Client: The target is an SsgA family regulator of sporulation and cell division from Streptomyces. Its sequence is: MNTVLHDKLFMRLRDLPVLAHVSYDEDDPYAVRMAFTDGTRVYAEWRLDRGMLREGIRHEVGEGDVRVWPEDGVHIELCGEADFTVGRAALEHFLARTYEAVPEGDEHVDVDALVSRLLATS

The starting 64-residue minibinder is: GILRLLFIFRKKNEETGIYELRFEYLEFDSSDSRETIKARANQVLKDAKEQKKRPAEILILPPN

Predicted complex (target, then binder):
């Protein structure tokens, strides 16, 4: 059974209030998807590492274009340009739901589907 | 023809605390059995899990 969790997180882009539609799909278990919107248009969608988001609640963590760190809430900086902030409790709550659905260590890759896609390219 | 699969993993550098990318690359002949391809891919994923690497991307590369 495939579970997709959804939530809405109120965030700020610097001083601009924004809404993030967040989702977690058991079939992509290492990632949290965030779609940033003003209520009518989706400006961007990012696929962020679930583990890094959890770590970033407690201390600065980074990889490539993404930095996450606590500072009066939680900062998620994308591409060195977009610095979002979100409430710690709201992010923790959503992540807790994802870990209830797919505990750490229970994530898996659907290798049958991967192989089917690979063979279809020949 | 040649089938190509690129695994990109995240691994935390325990000395720095920063995540780094790690790559594993598999090639197959298009005549290789589905079972052989599955077994090799599963082994890469199993080895990565034991080394505390988690998948970031798995890409099917274009043919030569």
């Amino acid at each position: 059974m495939n579970t997709v969790l959804h939530d809405k997180l109120f965030m700020r882009l610097r001083d601009l209030p924004v809404l993030a539609h967040v989702s977690y799909d058991e079939d992509d278990p290492y990632a949290v998807r965030m779609a940033f919107t003003d209520g009518t248009r989706v400006y961007a969608e990012w696929r962020l590492d679930r583990g890094m988001l959890r770590e970033g609640i407690r201390h600065e963590v980074g990889e490539g274009d993404v930095r996450v760190w606590p500072e009066d809430g939680v900062h998620i900086e994308l591409c060195g340009e977009a610095d979002f902030t979100v409430g710690r409790a709201a992010l923790e709550h959503f992540l807790a739901r994802t870990y209830e659905a797919v505990p750490e260590g229970d994530e898996h890759v659907d290798v049958d589907a991967l192989v089917s896609r690979l063979l279809a390219t020949s | 023809g040649i089938l190509r699969l690129l695994f990109i993993f995240r691994k935390k550098n325990e000395e720095t605390g920063i995540y780094e990318l790690r790559f594993e690359y598999l090639e197959f002949d298009s005549s290789d059995s589905r079972e052989t391809i599955k077994a090799r891919a599963n082994q890469v994923l199993k080895d990565a899990k034991e080394q505390k690497k988690r998948p970031a991307e798995i890409l099917i590369l274009p043919p030569n």

What is the site like?

Consultant: One part is largely charged, with target Arg47, Asp49, Glu55 and Glu63. The other is a helix presenting hydrophobic Val111, Leu114, Val115 and Leu118. All structures and outcomes here are computed, not measured, and real binding may differ.

Client: Each variant is compared with the best design so far, the incumbent. Does R34Y/I60F in the binder improve, impair or maintain binding?

Consultant: It likely impairs it severely. Binder Arg34 pairs with Asp112 and hydrogen-bonds to Ser116 on the target helix, while binder Ile60 rests against target Arg117 and Leu118. With both aromatics, no reliable complex emerges. Lost charge or added bulk could be responsible.

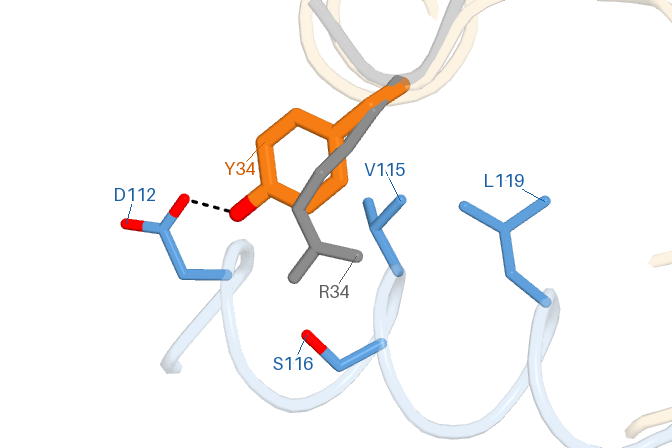
R34Y beside target Asp112, Val115, Ser116 and Leu119, with the old side chain gray, the new one orange and target residues blue. Dashes in these pictures mark polar contacts in a single prediction; only those that persist from model to model count as bonds in the text.

Client: Summarise the binding consequence of R10T/R54V.

Consultant: Greatly reduced binding is predicted. Both binder arginines form salt bridges with target Asp49, and Arg10 also reaches target Glu63. The variant cannot be placed with confidence, plausibly because short, neutral side chains leave those acids unpaired.

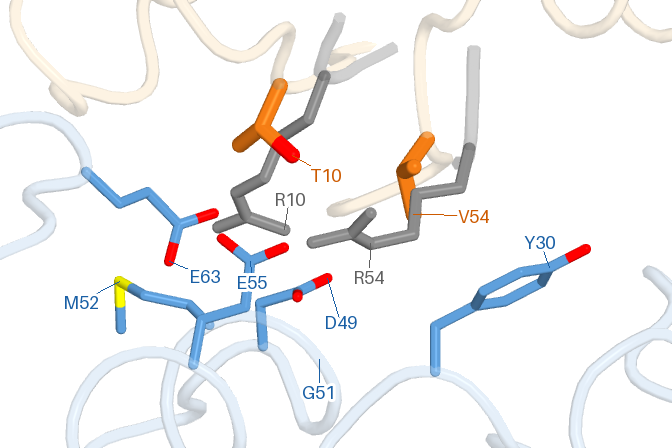
R10T/R54V near target Tyr30, Asp49 and Glu63.

Client: With K49Y/A56Q, does the binder become less sticky?

Consultant: Yes, far less sticky in the prediction. Binder Lys49 hydrogen-bonds to the backbone of target Gly105, and the backbone of binder Ala56 bonds to target Arg47. The variant has no dependable bound arrangement, and neither swap can be singled out.

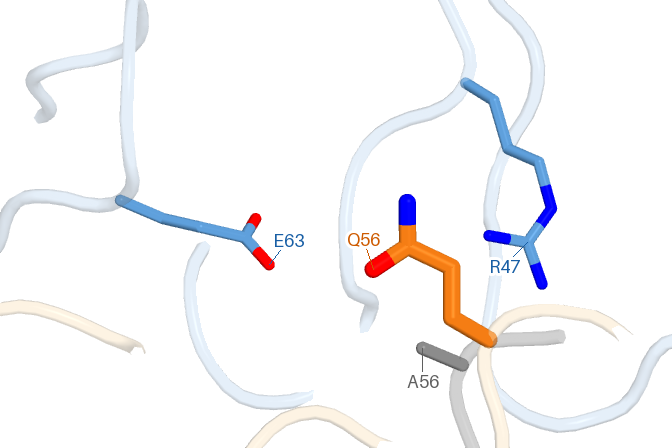
A56Q beside target Arg47 and Glu63.

Client: Does L5A/R10S weaken or strengthen the grip?

Consultant: It is expected to weaken it sharply. On the binder's first strand, Leu5 touches target Leu114 and Arg10 bridges target Asp49 and Glu63. Shortening both may loosen the hydrophobic and charged regions at once, though the new contacts are uncertain.

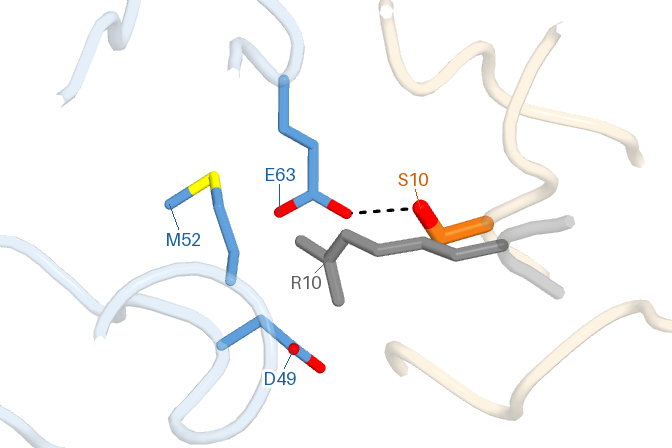
R10S near target Asp49, Met52 and Glu63.

Client: Would Y19G/R34P count as affinity-maturing?

Consultant: No, predicted affinity erodes badly, with no convincing placement. Binder Tyr19 lies against target Met52, Val61 and Glu63 and hydrogen-bonds to Glu55. Glycine removes that side chain, while proline gives up binder Arg34's charge and may distort its helix.

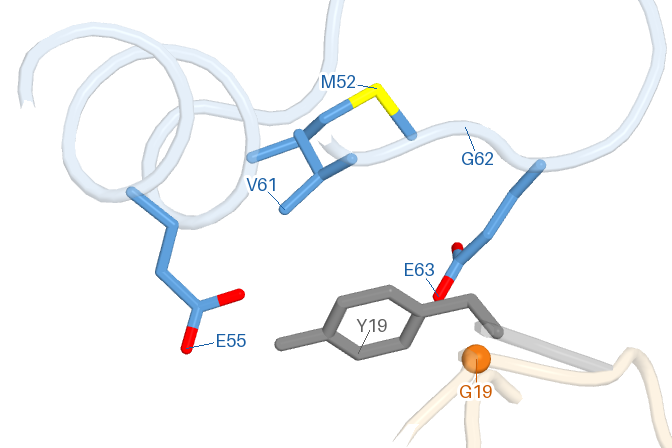
Y19G among target Met52, Glu55, Val61, Gly62 and Glu63.

Client: Estimate what G17N/K38E does to binding.

Consultant: It likely improves it, and this variant becomes the incumbent. Binder Gly17 only grazes target Val61, whereas Asn17 hydrogen-bonds to target His59 and pairs backbone to backbone with Gly62. Binder Glu38 keeps contact with target Val111 and adds Val115, but trades a salt bridge to Asp112 for a like-charge approach. The gains may outweigh that repulsion, though neither swap is isolated.

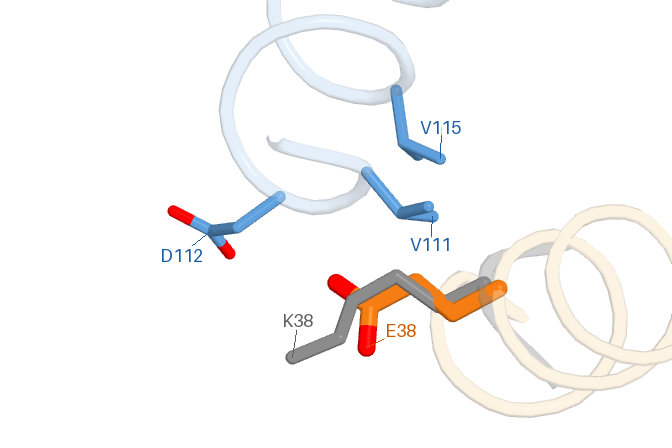
K38E beside target Val111, Asp112 and Val115.

Client: What is the binding consequence of L3I/N42W?

Consultant: Much reduced binding is expected. Binder Leu3 meets target Leu118 and Ser122, and binder Asn42 meets target Val111. No trustworthy complex results. Tryptophan may crowd the target helix, or isoleucine's branching may fit poorly.

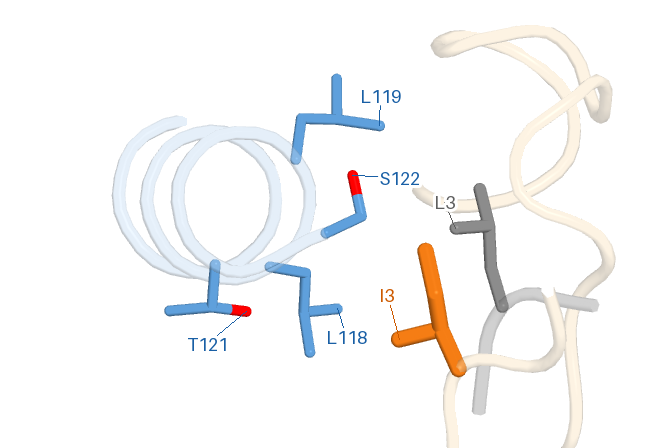
L3I near target Leu118, Leu119, Thr121 and Ser122.

Client: Does I18Y/R54F make the binder less sticky?

Consultant: Yes, less sticky as modelled. Binder Ile18 touches only target Gly62, and tyrosine adds Val61, Arg67 and a hydrogen bond to Glu60. Binder Phe54 stays against target Tyr30 but loses the salt bridge to Asp49. Binder Asn17's backbone bond to target Gly62 also goes, as does binder Glu57's bridge to target Arg47. The losses seem to outweigh the added packing.

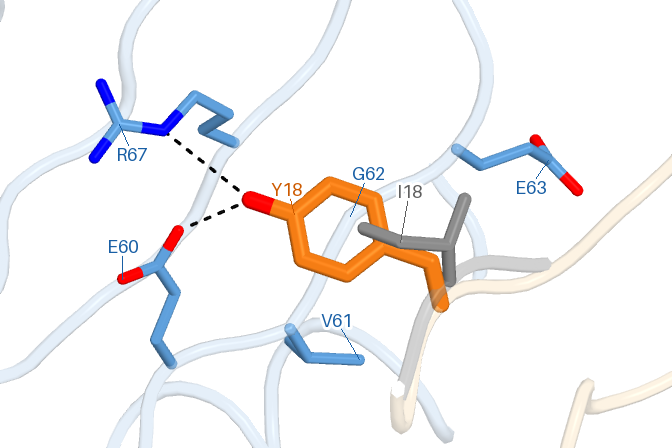
I18Y beside target Glu60, Val61, Gly62 and Arg67.

Client: Does E38K/R54K strengthen or weaken the grip?

Consultant: It weakens the predicted grip. Binder Lys38 regains the salt bridge to target Asp112 but leaves Val115, while binder Lys54 keeps arginine's contacts with target Tyr30 and Asp49. The charge pairing looks better, so the contacts do not readily explain this.

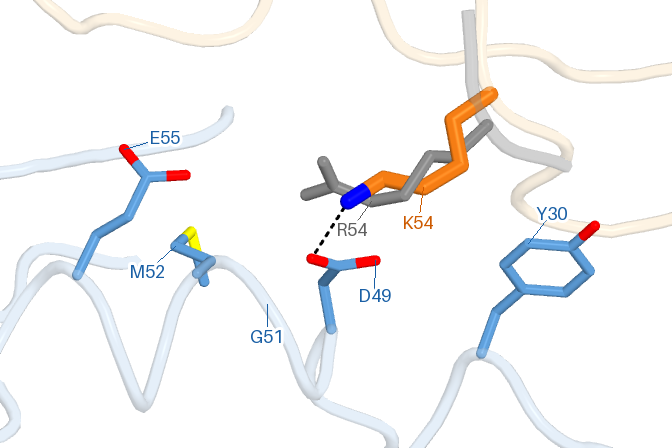
R54K near target Tyr30 and Asp49.

Client: Would K12N/I37W mature affinity?

Consultant: No, computed affinity falls steeply. Binder Lys12 pairs with target Glu55, and binder Ile37 sits against target Val115. Asparagine lacks the charge and tryptophan may be too large, but the variant's position is too uncertain to tell which matters.

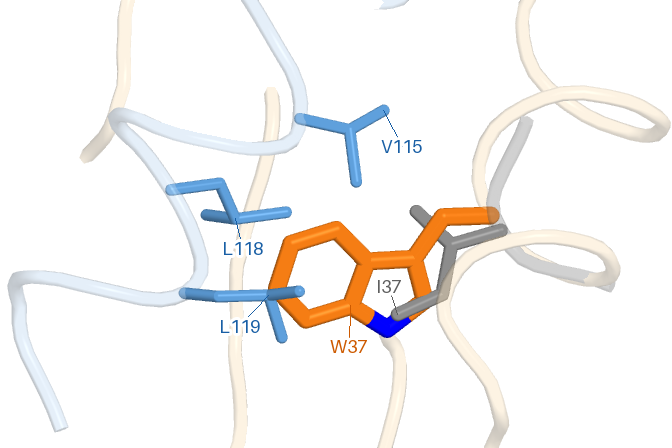
I37W, laid onto the earlier design's pose, near target Val115, Leu118 and Leu119.

Client: Estimate whether Y19R/P55G improves, impairs or maintains binding.

Consultant: It likely impairs it greatly, leaving no well-defined complex. The swaps remove binder Tyr19's ring from target Met52 and Val61, and binder Pro55's ring from target Tyr30 and Val109. Glycine may also make the binder's third strand too flexible.

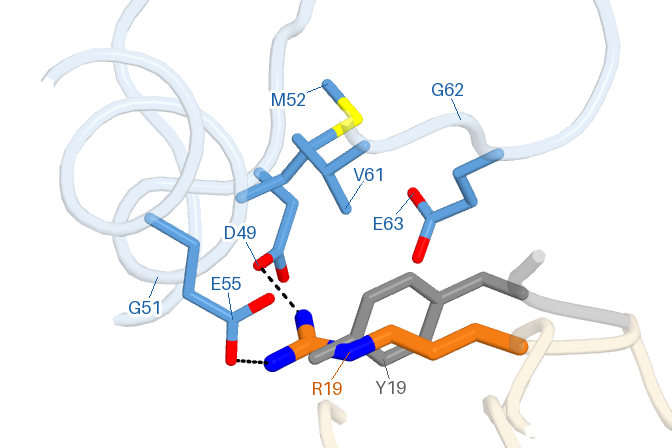
Y19R among target Asp49, Met52, Glu55, Val61 and Glu63.

Client: Summarise the effect of I18W/A56K.

Consultant: Enhanced binding is predicted, making this the incumbent. Binder Trp18 extends beyond target Gly62 to Val61, Glu63 and Arg67. Binder Lys56 keeps the backbone bond to target Arg47 and adds a salt bridge to Glu63. Broader packing, the new charge pair or both may help, although binder Asn17 loses its backbone bond to target Gly62.

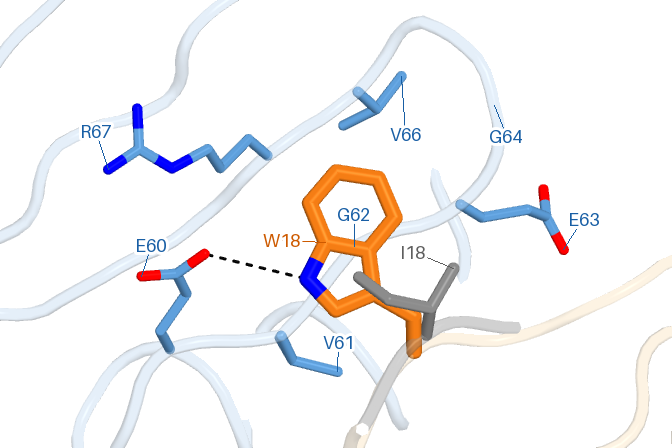
I18W beside target Val61, Gly62, Glu63 and Arg67.

Client: With R4K/R22Y, is the binder less sticky?

Consultant: No, it is predicted to be about equally sticky, so the incumbent stays. Binder position 4 only brushes target Leu118 with either side chain, and binder position 22 has no lasting target contact before or after.

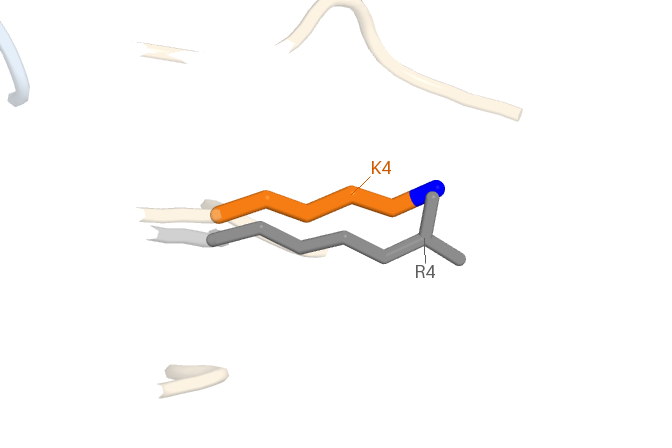
R4K, with no target residue close enough to be drawn.

Client: Does R4K/L21N weaken or strengthen the grip?

Consultant: It strengthens the modelled grip, and both swaps join the incumbent. Before and after, binder position 4 scarcely reaches target Leu118 and position 21 scarcely reaches target Glu63, so contacts do not explain the gain. The previous variant also carries R4K, which points toward L21N without proving it.

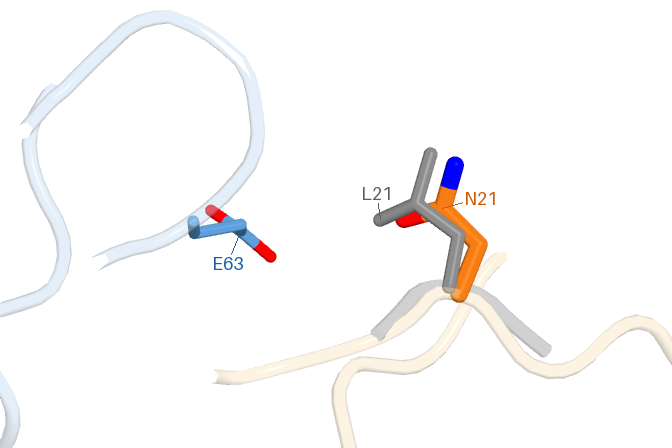
L21N near target Glu63.

Client: Is L5Y/P55A an affinity-maturing change?

Consultant: No, expected affinity drops heavily, and no credible docking remains. Binder Leu5 nestles against target Leu114 and Leu118, where a larger, more polar tyrosine may not fit. Alanine also removes the rigid ring that binder Pro55 sets against target Tyr30.

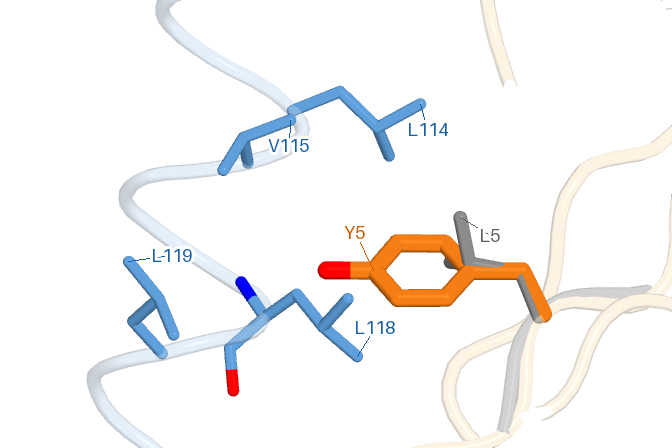
L5Y, laid onto the earlier design's pose, near target Leu114, Val115, Leu118 and Leu119.

Client: Does Y19R/K56D improve, impair or maintain binding?

Consultant: It likely impairs it severely. Binder Arg19 forms salt bridges with target Asp49 and Glu55 but loses tyrosine's contact with Val61. Binder Asp56 pairs with target Arg47 in place of Glu63. Elsewhere, binder Pro55 and Ile58 gain contact with target Val109, while binder Lys49 releases target Gly105. The new salt bridges apparently cannot make up for what is lost.

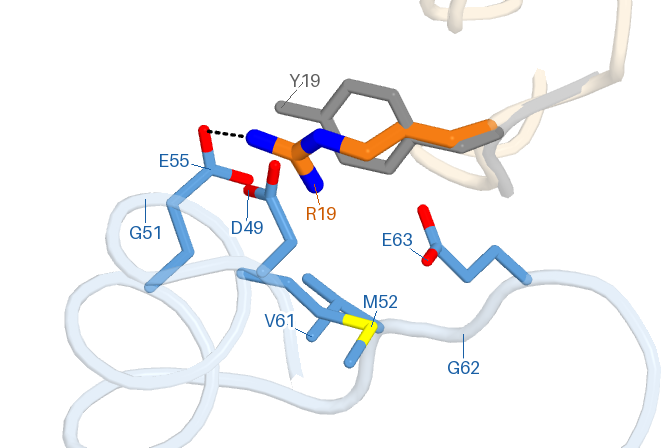
Y19R beside target Asp49, Met52, Glu55, Gly62 and Glu63.

Client: Which design is best overall?

Consultant: The incumbent carrying R4K/G17N/I18W/L21N/K38E/A56K, which has a confidently modelled interface and is predicted to bind far better than the start. Its sequence is: GILKLLFIFRKKNEETNWYENRFEYLEFDSSDSRETIEARANQVLKDAKEQKKRPKEILILPPN

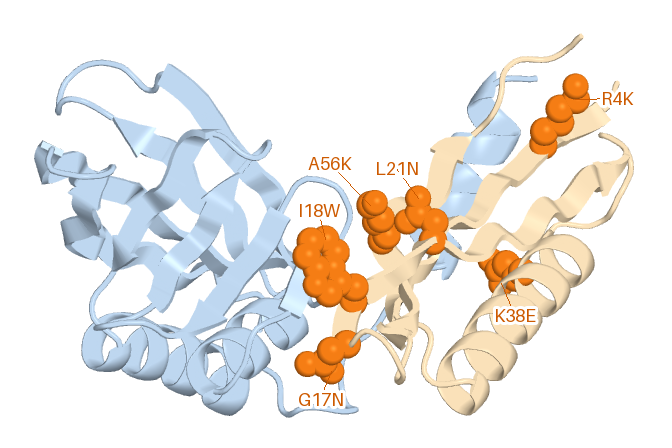
The final complex, with the target pale blue, the binder pale orange and side chains that differ from the start as orange spheres.

Client: What does this target want from a binder?

Consultant: The predictions favor positive side chains at binder Arg10, Lys12, Arg54 and Lys56, facing target Asp49, Glu55 and Glu63. They favor aromatic binder Trp18 and Tyr19 along the target strand around Gly62. Against the target's hydrophobic helix, they favor nonpolar binder Leu3, Leu5, Phe28, Ile37, Ile58 and Ile60, with binder Arg34 pairing with target Asp112. Binder Asn17, Asn21 and Glu38 also accompany gains.

They argue against removing those positive charges, replacing binder Tyr19 or Pro55, or adding bulky aromatics against the target helix, and an extra salt bridge is no guarantee of improvement. Because the swaps come in pairs, each single-position preference remains an inference.